Engineer: The target is a DUF371 domain-containing protein from the Asgard group, possibly a single domain of it: MFHCSFTARGHENILATHKTTLELTSEKTLTKRGNCIVGVASSLTLDQFDQKIKKIVKSENTRIILHMNIDSVCEVIEGRGSRGLTYTDQKSMVIRKSSFECDRTLMVNADKASVDLKRDFVQLAKDPRRVILCKIDFLIE

The starting binder is a nanobody, numbered sequentially rather than by antibody convention: EVQLVESGGGVVQPGGSLRLSCVASRITYYLYFMAWYRQTPGNQRDWLATILIEGIATYADSVKGRFTVSRDNAKNTVYLQMNSLRPEDTALYYCRDLTRDYWGQGTLVTVSS

Where does it sit?

Analyst: The site comprises the target's strand residues H3, H67, M68, N69, C74, V76, L133, K135 and D137, plus M1, D71 and S72 in loops. The binder brings all three CDR loops and some framework to it. Every structure and outcome here is computed, with no experiment behind it.

Engineer: What does L52A do, in the binder's CDR2?

Analyst: It ranks better and becomes the parent sequence. Leucine lies against the target's S5 and K135, whereas alanine only grazes L133 and K135. The binder's F33 now reaches K135, so the smaller side chain may let that ring settle, although some CDR2 contacts are lost.

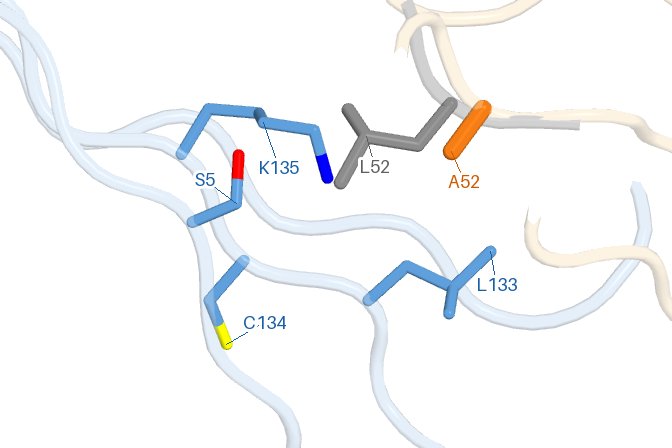
L52A near the target's S5, L133 and K135, with the old side chain gray, the new one orange and target residues blue. Dashes in these pictures mark polar contacts in a single prediction; the text counts only contacts that most of the models share.

Engineer: And F33L+I56L?

Analyst: The predicted effect is negative. In CDR1, phenylalanine spans the target's H67, N69, C74, L133 and K135, while leucine keeps only N69. In CDR2, L56 retains the target's L133 and adds T7. The shrunken contact at 33 is a likely cause, but the edits come together.

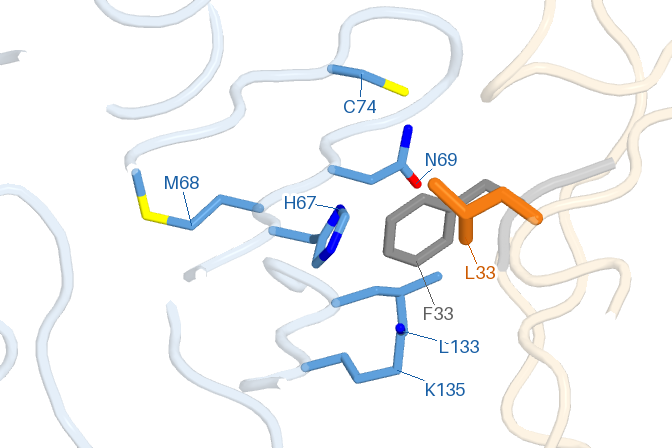
F33L with the target's H67, N69, C74, L133 and K135.

Engineer: What about F33L alone?

Analyst: It also ranks worse than the parent sequence. Leucine again meets only the target's N69, and the binder's Y32 loses its hydrogen bond to the target's D137. A broad, flat ring seems to cover these strands better than a branched chain.

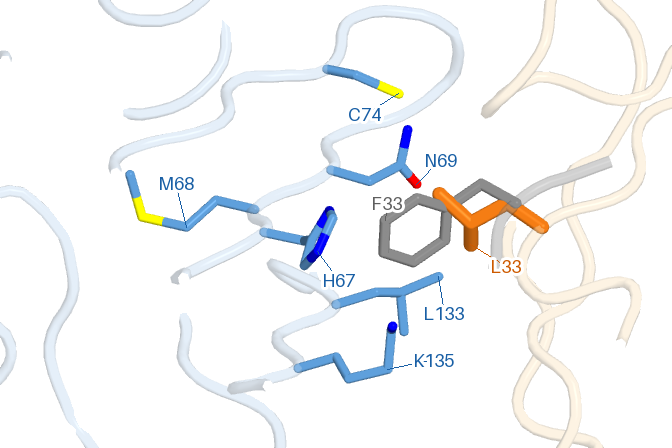
F33L alone, beside the target's H67, N69 and L133.

Engineer: How does F33H fare?

Analyst: Computed binding goes down sharply, and no reliable bound arrangement emerges. Histidine is aromatic but smaller and more polar, which probably suits the target's hydrophobic C74 and L133 poorly.

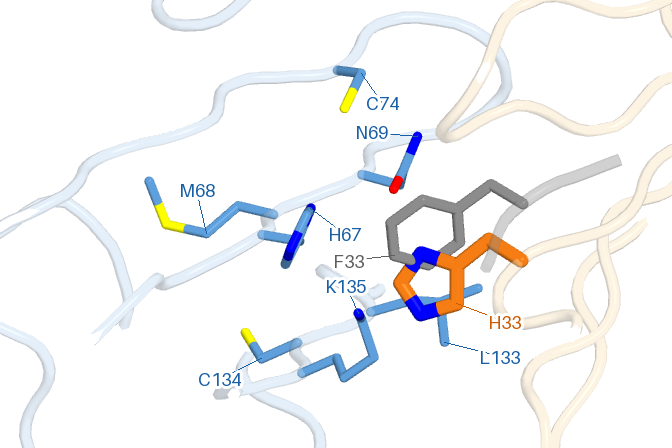
F33H among the target's H67, N69, C74 and L133.

Engineer: And E54Q+I56H, in CDR2?

Analyst: The pair is predicted to bind worse. Neutral glutamine gives up glutamate's salt bridge to the target's K135 and rests against S5. Histidine keeps the target's L133 and adds T7. Losing the charge pair may matter, though neither edit is isolated.

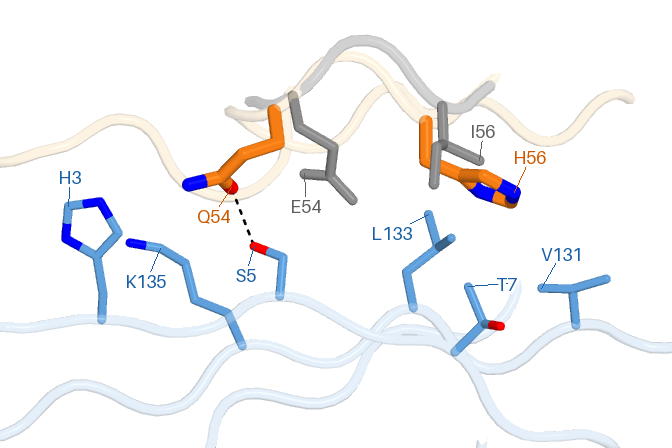
E54Q+I56H near the target's S5, T7, L133 and K135.

Engineer: What happens with Y32K?

Analyst: It ranks far worse. Tyrosine lies against the target's H67, K135 and D137, hydrogen bonding to the last. With lysine, the binder has no dependable placement. A positive charge so near the target's K135 may be unwelcome.

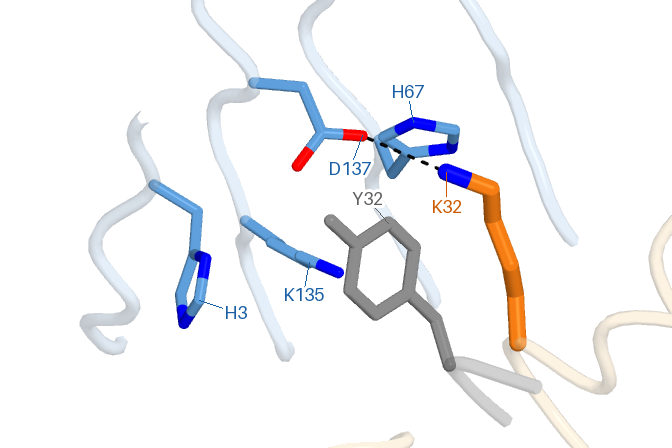
Y32K beside the target's H67, K135 and D137.

Engineer: What about F33W+L98V?

Analyst: Computed binding goes down. Tryptophan adds the target's M68 and C134 but loses C74, and the binder's Y32 slips from the target's H67 and loses its hydrogen bond to D137. In CDR3, leucine sits against the target's S72 and C74, while valine merely brushes N69 and C74. Either edit could be responsible.

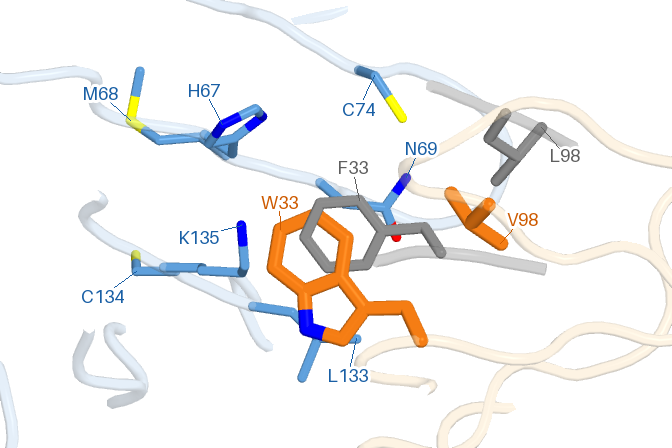
F33W+L98V with the target's H67, M68, N69, C74 and C134.

Engineer: And F33Y+T50Y?

Analyst: The predicted effect is strongly negative, with no trustworthy placement for the binder. Position 33 gains a hydroxyl, and a large ring replaces the threonine that hydrogen bonds to the backbone of the target's D71. Crowding is plausible, but unconfirmed.

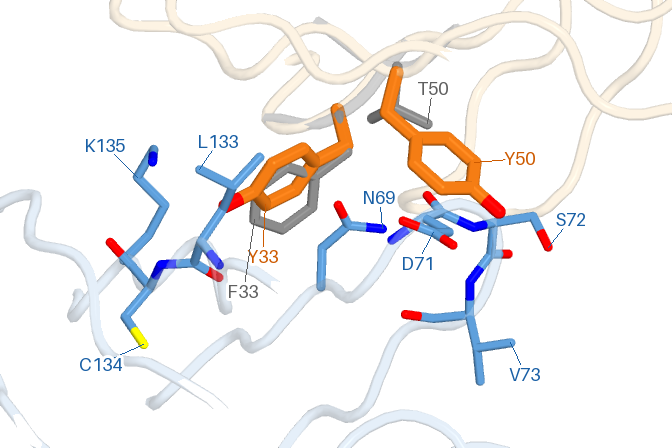
F33Y+T50Y laid onto the parent sequence's pose, near the target's N69, D71 and L133.

Engineer: How does Y32W+R96W compare?

Analyst: It is predicted to bind much worse. W32 keeps tyrosine's target partners, adding H3 and a hydrogen bond to H67. In CDR3, arginine only skims the target's S72, and W96 makes no lasting contact. These contacts don't explain the drop.

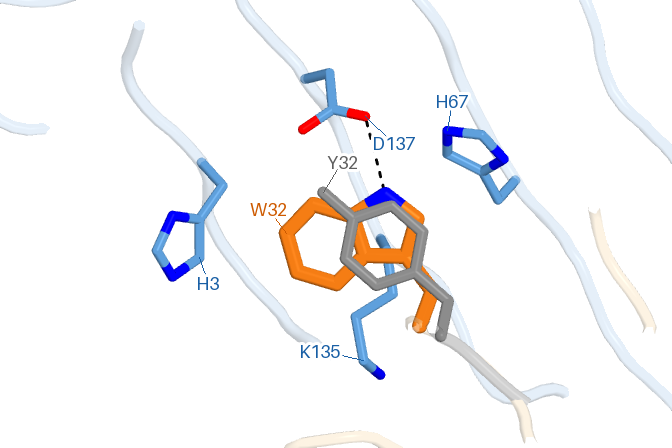
Y32W with the target's H3, H67, K135 and D137.

Engineer: What does Y30R do?

Analyst: Computed binding goes up, and this edit joins L52A in the parent sequence. The CDR1 side chain moves from the target's M1 to H3. A long, positive residue may suit the area near the target's acidic D137, although no salt bridge appears at this step.

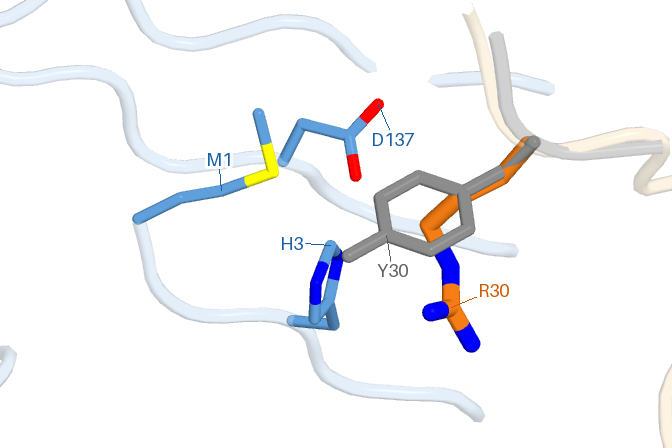
Y30R near the target's M1, H3 and D137.

Engineer: And R30Q+I56V?

Analyst: That ranks worse. Glutamine swaps arginine's contact with the target's H3 for a hydrogen bond to K135, while V56 still meets the target's L133. The binder's F33 loses K135, and E54 loses its salt bridge there. The disturbance around that lysine may be the cost, though neither edit can be singled out.

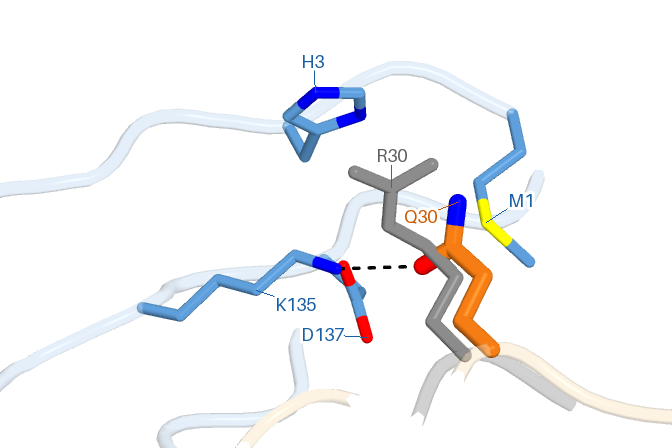
R30Q with the target's H3, K135 and D137.

Engineer: What about Y32R+E54Q?

Analyst: It ranks far worse, and no convincing complex forms. The edits remove tyrosine's hydrogen bonds to the target's H3 and D137, along with glutamate's salt bridge. Adding a positive charge while removing a negative one could make the target's K135 a repulsive neighbor.

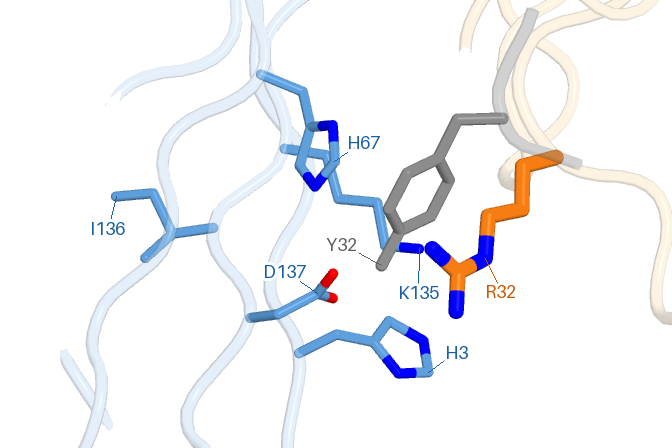
Y32R beside the target's H3, H67, K135 and D137.

Engineer: How does F33L fare now that the binder has R30?

Analyst: The predicted effect is negative, and this time large. Leucine reaches just the target's N69 and L133, while the binder's Y32 loses the target's H67 and D137. The ring at 33 appears to support its neighbor too.

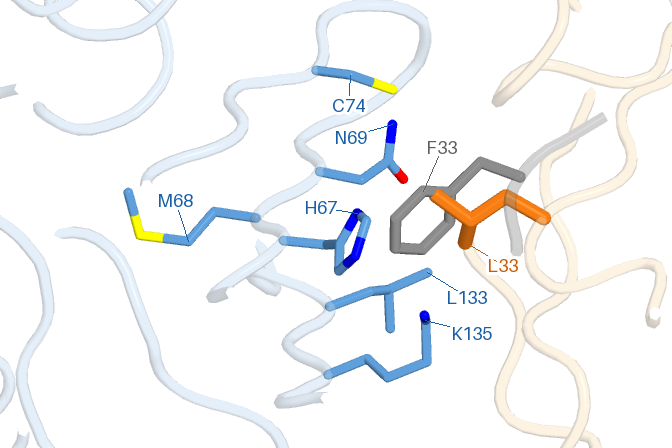
F33L in the R30 binder, with the target's H67, N69 and L133.

Engineer: And F33I+L98I?

Analyst: Computed binding goes down steeply. The binder shifts, with I33 keeping only the target's L133 and I98 trading S72 for N69 while retaining C74. The binder's Y32 again loses the target's H67 and D137. This resembles the effect of F33L, though the edit at 98 may contribute.

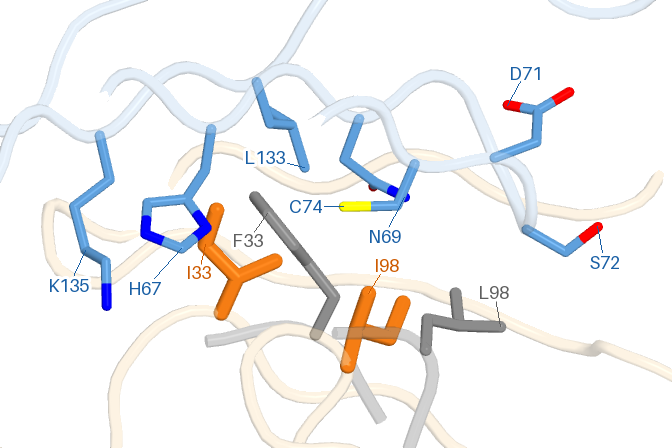
F33I+L98I with the target's N69, S72, C74 and L133.

Engineer: What does L98V do alone?

Analyst: It is predicted to bind worse. Leucine's contacts with the target's S72 and C74 fade to glancing ones, with another at N69, though the binder's R96 gains a hydrogen bond to the S72 backbone. Valine is probably too short to fill this space.

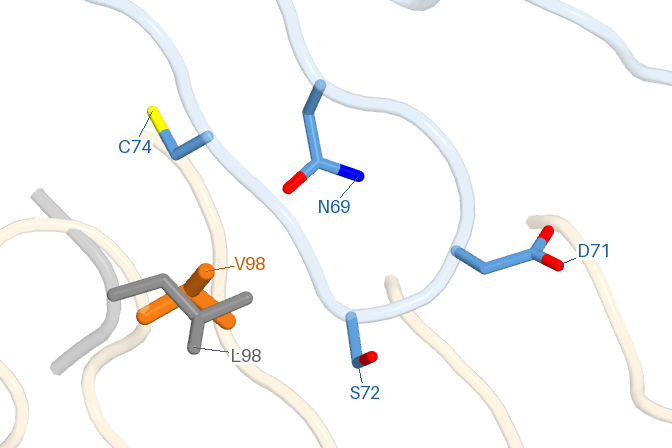
L98V near the target's N69, S72 and C74.

Engineer: And Y32V+L98F?

Analyst: The predicted effect is positive, so both enter the parent sequence. Valine keeps the target's H67 and K135 but surrenders tyrosine's hydrogen bonds to H3 and D137. The binder's R30 now forms a salt bridge with D137 and touches M1, while I56 leaves the target's L133. F98 covers the target's S72 and C74, as leucine does. Valine may make room for the arginine and phenylalanine may fill its space better, but the credit cannot be divided.

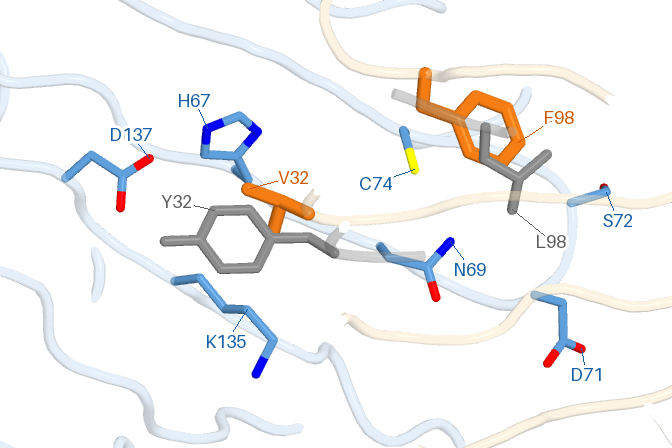
Y32V+L98F with the target's H67, S72, C74, K135 and D137.

Engineer: Which design ranks best overall?

Analyst: The one carrying Y30R+Y32V+L52A+L98F. It ranks far better than the start, and its interface is predicted with confidence: EVQLVESGGGVVQPGGSLRLSCVASRITYRLVFMAWYRQTPGNQRDWLATIAIEGIATYADSVKGRFTVSRDNAKNTVYLQMNSLRPEDTALYYCRDFTRDYWGQGTLVTVSS

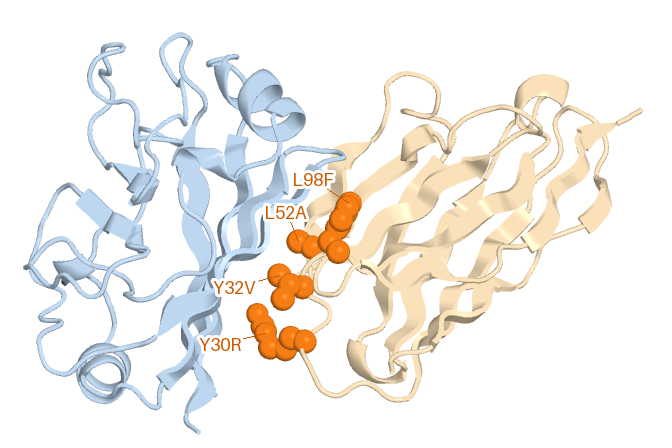
The whole final complex, with the target pale blue, the binder pale orange and side chains that differ from the start as orange spheres.

Engineer: So what does this target want from a binder?

Analyst: The predictions favor phenylalanine at binder position 33, spanning the target's H67, N69, C74, L133 and K135. Every design replacing it ranks worse. Around it, they favor complementary charges: the binder's R30 paired with the target's D137, and E54 with K135. Position 52 does better small. Valine at 32 and phenylalanine at 98 are favored as a pair, putting hydrophobic side chains against the target's H67 and K135, and its S72 and C74, respectively. The binder's Y37, T50 and T58 supply hydrogen bonds to the target's D71 and S72 loop, with W47 resting against it.

The predictions argue against leucine or histidine at 33, lysine at 32 and shortening 98 to valine. Arginine at 32, a neutral residue at 54 and bulky rings at 50 or 96 also look unfavorable, though those appear only alongside other edits.